A nanobody against a PadR family regulator, mutation by mutation

The surface covered by this nanobody ran from a pair of helices, across the loop between them, and onto neighboring strands. It mixed aromatic and aliphatic side chains with charged groups and exposed backbone. The target was a PadR family transcriptional regulator from Haloarculaceae, possibly just one domain of the protein.

Target sequence: MGPSDDDDVPRINTELQILKFMSDYDIPLQPRQIFGGMIVKEDVTFSYGTLQNKLSDLVEAGDLDRVKIDRDGSVDVMDDNEGGRANYLITERGKERIEREYP

Starting nanobody sequence: EVQLQASGGGLVQPGGSLRLSCAASGIIVEDYTMSWYRQAPGKQREVVATINHAGIIFYQDSVEGRFTISRDMAKNTVYLQMNSLKPEDTAVYFCNARPPGSYDLNYWGQGTQVTVSS

Modelled complex:
Amino acid sequence: MGPSDDDDVPRINTELQILKFMSDYDIPLQPRQIFGGMIVKEDVTFSYGTLQNKLSDLVEAGDLDRVKIDRDGSVDVMDDNEGGRANYLITERGKERIEREYP
Amino acid sequence: EVQLQASGGGLVQPGGSLRLSCAASGIIVEDYTMSWYRQAPGKQREVVATINHAGIIFYQDSVEGRFTISRDMAKNTVYLQMNSLKPEDTAVYFCNARPPGSYDLNYWGQGTQVTVSS
């Protein structure tokens, strides 16, 4: 069994699974809400810590934004250094990635 | 013009029930991701329940099994049936319609107050 045999097995990576979930709902969600929702849909084998790392990676890639919902209901992008409770929201780039890459 | 009219809030005892209604005009609720959010004083608005355009439903953990979101397409209205209410459910509840394909368009209804006395 060489490494090339493993390359032939198709898999949906964790990052793409998370992005698909965000695309289906298209609303701002906190990490706990994302994790809880994905567990209910029966496709989670990753940890909460892995989820948080993948969310950070998706924000860096521009597929998600880290946002807050202000008192008037507006959605504002949070700074990287801004502390507090973050929501994540799929961007148009993230939706386009799902259309290209999700089987 | 899109308008969302939320109603049905009130004061109830713990264990009580309320039904919130969100009557929509200017959109067809089936075509949007429809959500209920709530906001307690000093806290960020948070999603409570959502039903997307495909009819798939999400509930936040704290309300799962107690709250039910539904749509009535004939009345173009979204409901939140709230059973077994707890003091921590006290908040202003908002209806939201998330436009398809648009990041910048958030349609919010006016809030309706729910107060659960301990």
């Amino acid at each position: 069994m060489g490494p090339s045999d493993d390359d032939d097995v198709p898999r949906i990576n964790t990052e793409l699974q998370i992005l698909k979930f965000m695309s289906d709902y298209d609303i701002p969600l906190q990490p706990r809400q994302i994790f809880g929702g994905m567990i209910v849909k029966e496709d989670v084998t990753f940890s909460y810590g892995t989820l948080q790392n993948k969310l950070s990676d998706l924000v860096e890639a521009g597929d998600l934004d880290r946002v807050k919902i202000d008192r008037d209901g507006s959605v504002d992008v949070m700074d990287d250094n801004e502390g507090g409770r973050a929501n994540y929201l799929i961007t148009e780039r993230g939706k386009e990635r799902i259309e290209r890459e999700y089987p | 013009e899109v308008q969302l009219q939320a109603s049905g809030g009130g004061l109830v005892q713990p264990g009580g029930s309320l039904r919130l209604s969100c009557a929509a005009s200017g959109i067809i609720v089936e075509d949007y991701t429809m959500s209920w959010y709530r906001q307690a004083p000093g806290k960020q608005r948070e999603v409570v329940a959502t039903i997307n355009h495909a009819g798939i439903i999400f509930y936040q953990d704290s309300v799962e099994g107690r709250f039910t979101i539904s749509r009535d397409m004939a009345k173009n209205t979204v409901y939140l049936q709230m059973n077994s209410l707890k003091p921590e459910d006290t908040a202003v509840y908002f209806c939201n319609a998330r436009p398809p394909g648009s990041y910048d368009l958030n349609y919010w209804g006016q809030g309706t107050q729910v107060t659960v006395s301990s």

All structures and binding outcomes here were computed predictions, and none was measured in an experiment. Residues are numbered sequentially along each chain, without an antibody numbering scheme.

In the starting model, the nanobody's CDR2 lay over the target's Tyr25, Ile27, Leu29 and Gln33. CDR3 reached the target's Asp26, Asp65 and Leu89, while framework residues met its Lys68, Ile69 and nearby backbone. A script chose the mutations, all in the nanobody, and each variant was built from and compared with the best design so far, called the current lead.

Gly101Tyr, in CDR3, was computed to be neutral. The glycine had only grazed the target's Glu92 and Lys95, and the tyrosine found no steady partner. A little new packing appeared elsewhere, but the large ring itself apparently added nothing, and the starting design remained the current lead.

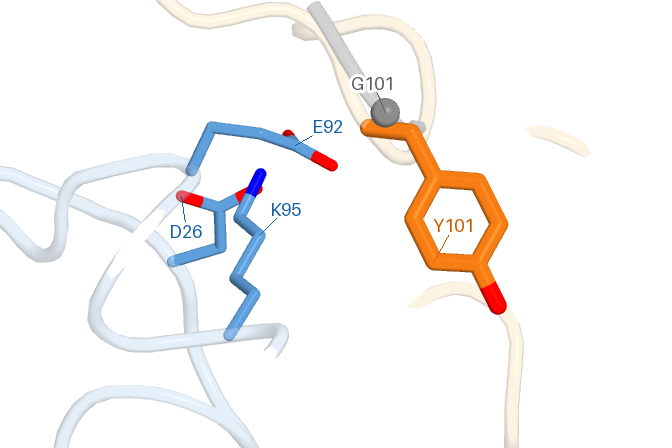
Gly101Tyr is shown near the target's Asp26, Glu92 and Lys95, with the old side chain in gray, the new one in orange and target residues in blue. In every panel, a dashed line is a polar contact in that particular model; only those that persist from model to model count as bonds in the text.

Phe58Val, in CDR2, was computed to be unfavorable. The phenylalanine had rested against the target's Tyr25, Leu29, Gln33 and Gly37. With valine, the complex could not be modelled with confidence, so its new contacts were unknown. Valine is hydrophobic too, but probably too short to span the same patch.

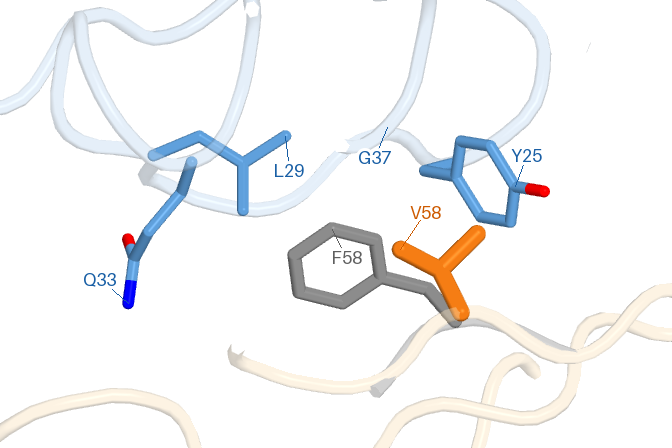
Phe58Val, laid onto the earlier design's pose, is shown with the target's Tyr25, Leu29, Gln33 and Gly37.

For Phe58Arg, the computed outcome was strongly unfavorable. Again no reliable binding arrangement emerged. Arginine has the length that valine lacks, but a flexible, charged side chain was likely a poor substitute for a ring lying against the target's Tyr25 and Leu29.

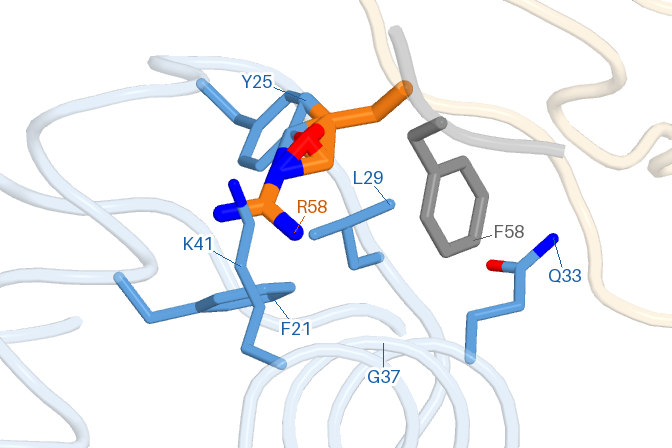
Phe58Arg is shown among the target's Phe21, Tyr25, Leu29, Gln33, Gly37 and Lys41.

Phe58Tyr made essentially no computed difference. Tyrosine kept the packing on the target's Tyr25 and Leu29, reached Phe21, and hydrogen-bonded to the backbone of Gln33, though it no longer lay against Gly37. Together these substitutions suggested that the aromatic ring was what mattered. The current lead kept phenylalanine.

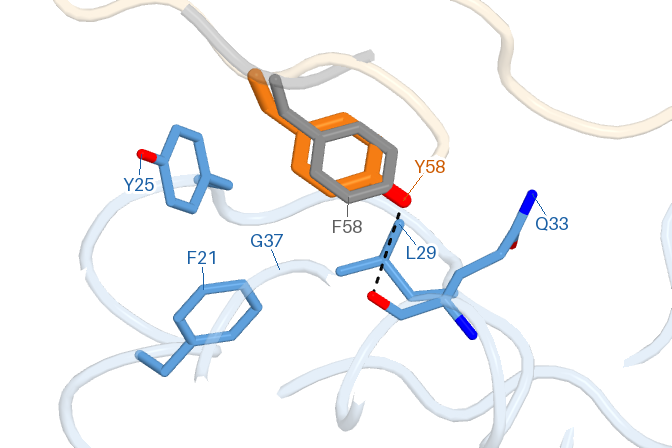
Phe58Tyr is shown with the target's Phe21, Tyr25, Leu29, Gln33 and Gly37.

The CDR3 pair Gly101Ile and Tyr103Asp was computed to be unfavorable. Tyr103 had hydrogen-bonded to the target's Asp65 and leaned on Leu89, whereas Gly101 contributed little contact. The variant's placement was uncertain. Removing the ring and putting an acid near the target's Asp65 was a plausible cause, but the two mutations were not tested separately.

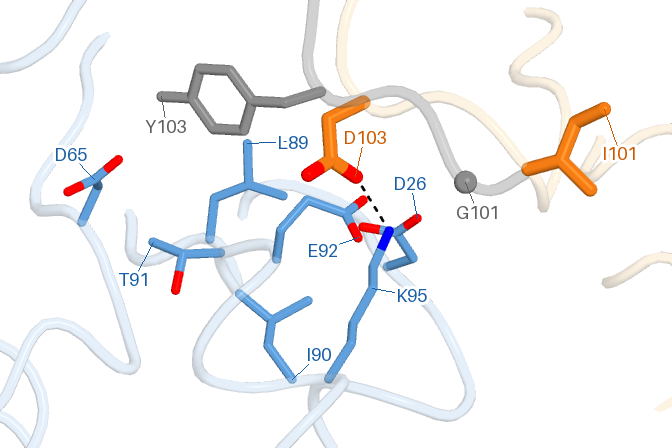
Gly101Ile and Tyr103Asp are shown near the target's Asp65, Leu89, Glu92 and Lys95.

Arg98Tyr, also in CDR3, came out as strongly unfavorable in the computation. The arginine had hydrogen-bonded to the backbone of the target's Asp26 and lain along Asp26, Ile27 and Leu89. No trustworthy pose was found with tyrosine, whose rigid, neutral ring presumably could not imitate a flexible chain with a positive, hydrogen-bonding tip.

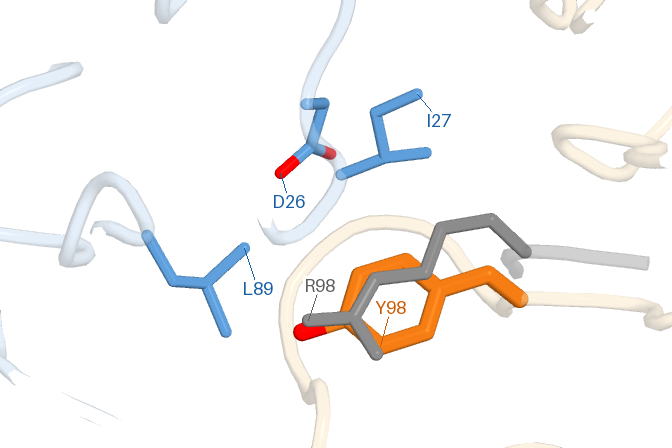
Arg98Tyr is shown beside the target's Asp26, Ile27 and Leu89.

Ile56Met, in CDR2, was computed to be favorable. Isoleucine had touched the target's Tyr25, and methionine kept that contact while extending to Asp24. Its longer, unbranched side chain probably followed the helix surface more easily. This variant became the current lead.

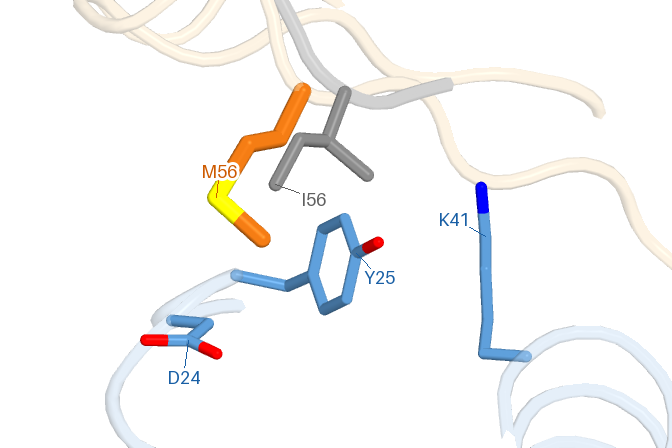
Ile56Met is shown with the target's Asp24, Tyr25 and Lys41.

With Phe58Thr, the computed effect was strongly unfavorable. In the current lead, the ring covered the target's Phe21, Tyr25, Leu29, Gln33 and Gly37, while the threonine variant had no dependable pose. Small and partly polar, threonine fitted the emerging view that this patch needed a broad aromatic face.

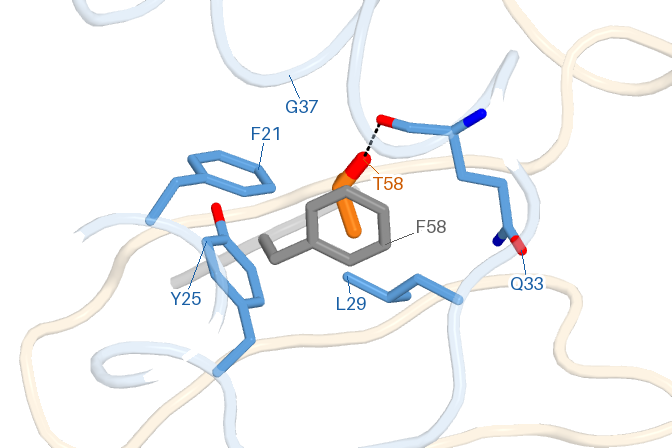
Phe58Thr is shown with the target's Phe21, Tyr25, Leu29, Gln33 and Gly37.

Asn96Phe, at the base of CDR3, was computed to be about neutral. Asparagine had made no lasting contact, whereas phenylalanine settled on the target's Ile27 and Pro28. The nanobody's Tyr37 also gained a hydrogen bond to the backbone of that proline. These contacts looked useful and did not explain the lack of benefit. The mutation was not carried forward from this variant.

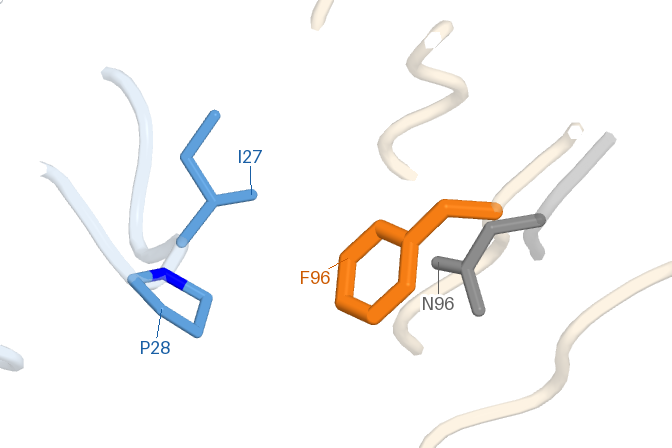
Asn96Phe is shown against the target's Ile27 and Pro28.

Together, Thr50Asp in CDR2 and Asp104Gly in CDR3 were computed to be unfavorable. Threonine had packed against the target's Tyr25 and Ile27, but aspartate kept only Ile27, and the nanobody's Phe58 lost touch with the target's Gly37. Position 104 went from no steady contact to brushing the target's Val75. A charge on the hydrophobic patch may have been costly, although the glycine could also have contributed by loosening CDR3.

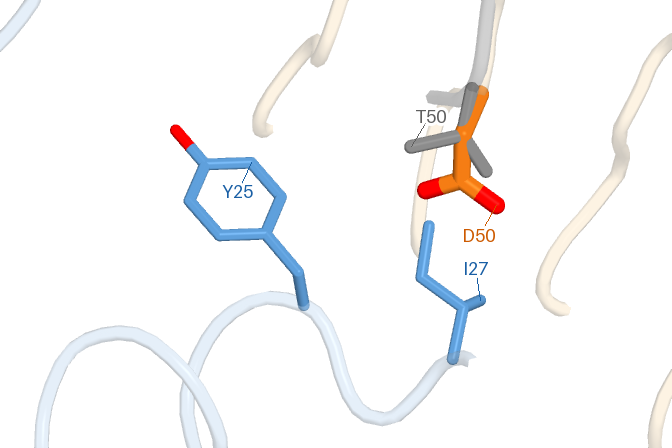
Thr50Asp is shown beside the target's Tyr25 and Ile27.

The CDR2 pair Thr50Pro and Ile57Asp was computed to be favorable. Proline preserved the packing on the target's Tyr25 and Ile27 with a compact, nonpolar ring. At position 57, the backbone kept its hydrogen bond to the target's Lys41 and lost the one to Tyr25, while the new aspartate formed a salt bridge with Lys41. Nearby, the nanobody's Thr33 gained a hydrogen bond to the backbone of Tyr25, and Met56 slipped off the target's Asp24. Neither mutation could be credited alone, and both entered the current lead.

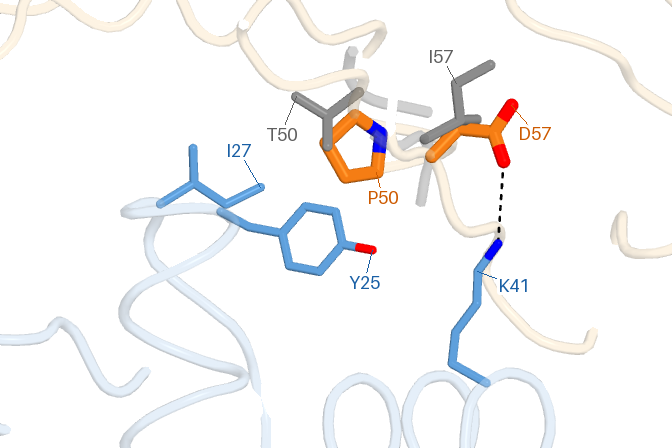
Thr50Pro and Ile57Asp are shown with the target's Tyr25, Ile27 and Lys41.

Asn96Phe, tried on this updated design, was computed to be favorable. As before, the ring replaced a side chain without a steady partner and packed on the target's Ile27 and Pro28. The nanobody's Tyr37 again bonded to the Pro28 backbone, and its Arg98 shifted from the target's Ile27 to Leu89. The ring's contacts matched those of the earlier attempt, so its value seemed to depend on the changes in CDR2, for reasons the contacts left unclear. Phe96 joined the current lead.

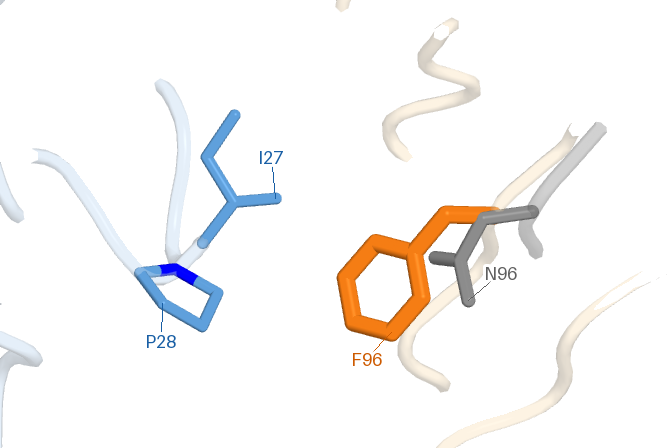
Asn96Phe is shown in the updated design with the target's Ile27 and Pro28.

Restoring both original isoleucines, through Met56Ile and Asp57Ile, was computed to be strongly unfavorable. Methionine had been resting on the target's Asp24 again in the current lead, whereas Ile56 only skimmed Tyr25 and Lys41. Ile57 retained the backbone hydrogen bond to the target's Lys41 but could not form the salt bridge. Lost packing and lost charge pairing could each have contributed.

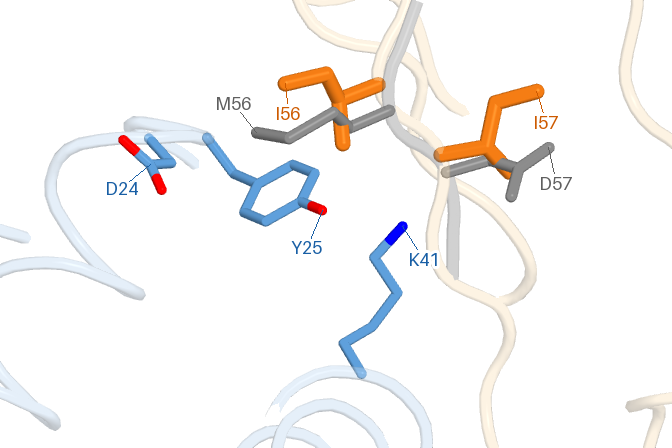
Met56Ile and Asp57Ile are shown near the target's Asp24, Tyr25 and Lys41.

Pro50Asp alone had a strongly unfavorable computed effect. Proline had contacted the target's Tyr25 and Ile27, and aspartate again kept only Ile27. The nanobody's Thr33 and Asn52 also lost their packing on Tyr25, and Thr33 lost its hydrogen bond there. This isolated the cost of aspartate at position 50 and suggested that a charge, which is expensive to shield from water, disturbed the whole cluster around the target's tyrosine.

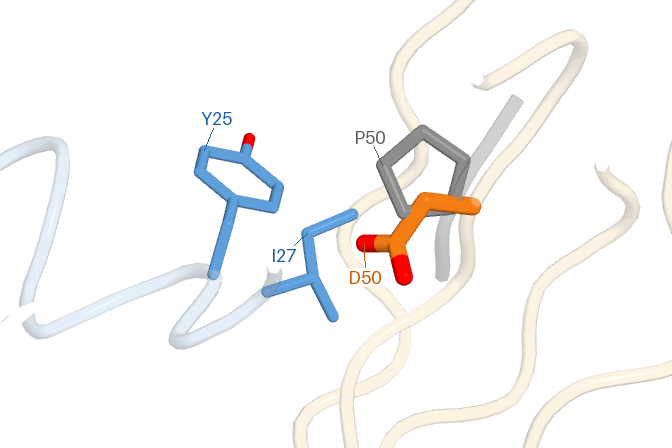
Pro50Asp is shown beside the target's Tyr25 and Ile27.

Met56Ile combined with Phe96Asn was computed to be unfavorable. Position 56 traded packing on the target's Asp24 for a faint touch on Tyr25, and position 96 let go of Ile27 and Pro28. The nanobody's Tyr37 also lost its bond to the Pro28 backbone. The result agreed with the earlier gains from methionine and phenylalanine, without showing which reversal cost more.

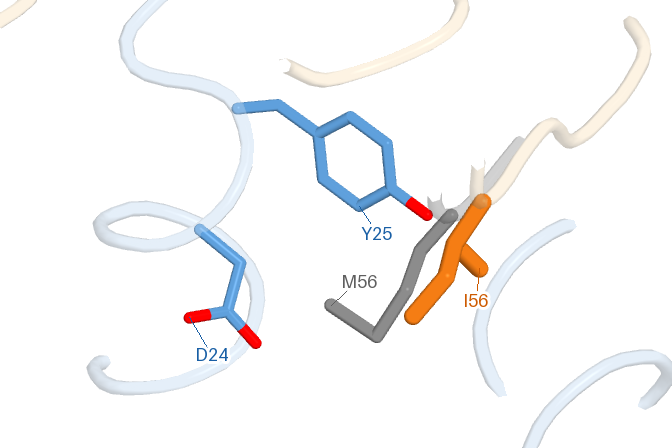
Met56Ile is shown with the target's Asp24 and Tyr25.

When Arg98Tyr was made in the current lead, it was computed to be strongly unfavorable. By now the arginine formed a salt bridge with the target's Asp26 as well as a hydrogen bond to its backbone. Tyrosine still packed on the target's Asp26 and Leu89 but made neither polar interaction. Those interactions apparently outweighed any repulsion between the arginine and the target's nearby Lys95.

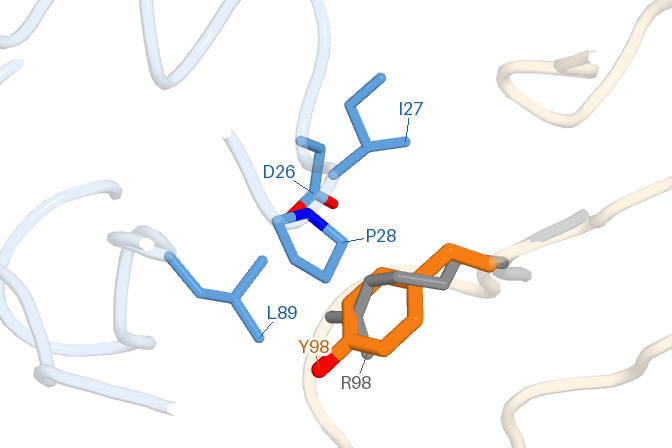
Arg98Tyr is shown with the target's Asp26, Ile27, Pro28 and Leu89.

Asn106Phe, in CDR3, was favorable by computation. Asparagine had touched only the target's Val75, while phenylalanine spanned Pro28, Val75 and Leu89, a nonpolar surface well suited to a ring. Its neighbors adjusted: Phe96 gave up the target's Pro28, Arg98 moved from Leu89 back to Ile27, and Tyr103 gained packing on Thr91. Fuller coverage of this surface probably accounted for the gain, and the variant became the current lead.

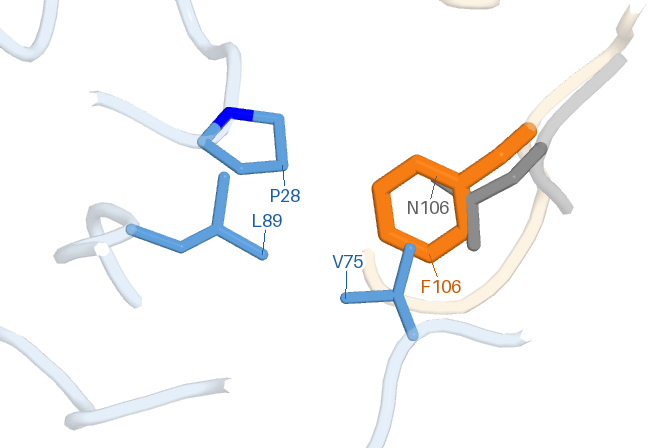
Asn106Phe is shown against the target's Pro28, Val75 and Leu89.

Asp57Glu left the computed outcome about unchanged. Glutamate kept the backbone hydrogen bond to the target's Lys41 but lost the salt bridge, and the nanobody's Phe58 stopped packing on that lysine. The salt bridge itself therefore seemed dispensable, at least while the side chain stayed acidic. Aspartate was retained.

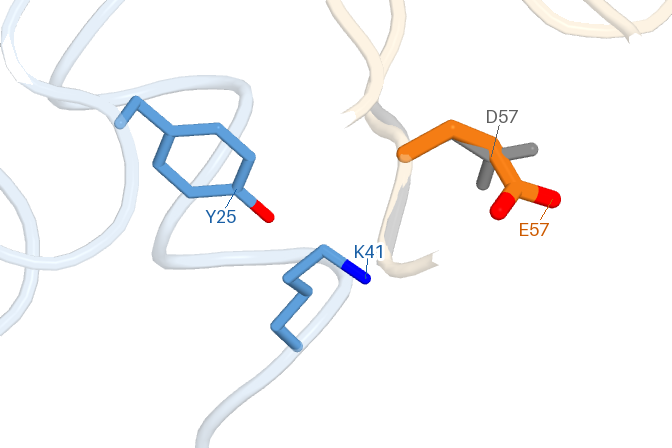
Asp57Glu is shown near the target's Tyr25 and Lys41.

The best design overall carried Thr50Pro, Ile56Met, Ile57Asp, Asn96Phe and Asn106Phe. It was computed to be far more favorable than the start, and its interface was predicted with confidence.

Final nanobody sequence: EVQLQASGGGLVQPGGSLRLSCAASGIIVEDYTMSWYRQAPGKQREVVAPINHAGMDFYQDSVEGRFTISRDMAKNTVYLQMNSLKPEDTAVYFCFARPPGSYDLFYWGQGTQVTVSS

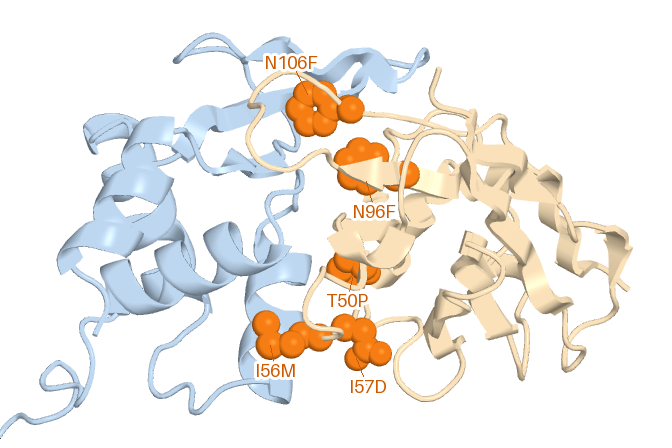
The whole final complex is shown with the target in pale blue, the nanobody in pale orange and the side chains that differ from the start as orange spheres.

The predictions favored a binder that covered the target's hydrophobic surface while pairing with the polar groups along its edge. Nanobody position 58 needed an aromatic ring, phenylalanine or tyrosine, over the target's Phe21, Tyr25 and Leu29. Position 50 suited a compact, uncharged residue against the target's Tyr25 and Ile27, and methionine at 56 reached its Asp24. Either acid served at 57, near the target's Lys41, though neither was proven necessary.

In CDR3, the predictions favored arginine at 98 against the target's Asp26, and phenylalanines at 96 and 106 over its Ile27, Pro28, Val75 and Leu89, with the benefit at 96 appearing only once Pro50 and Asp57 were present. The nanobody's Tyr103, bonded to the target's Asp65, looked worth keeping, although it was never changed alone. Framework residues Tyr37, Gln44, Arg45, Val47 and Trp108 also contacted the target but went untested. Tyrosine at 101 brought no predicted gain, and the substitutions the predictions most clearly advised against were small or charged residues at 58, aspartate at 50 and tyrosine at 98.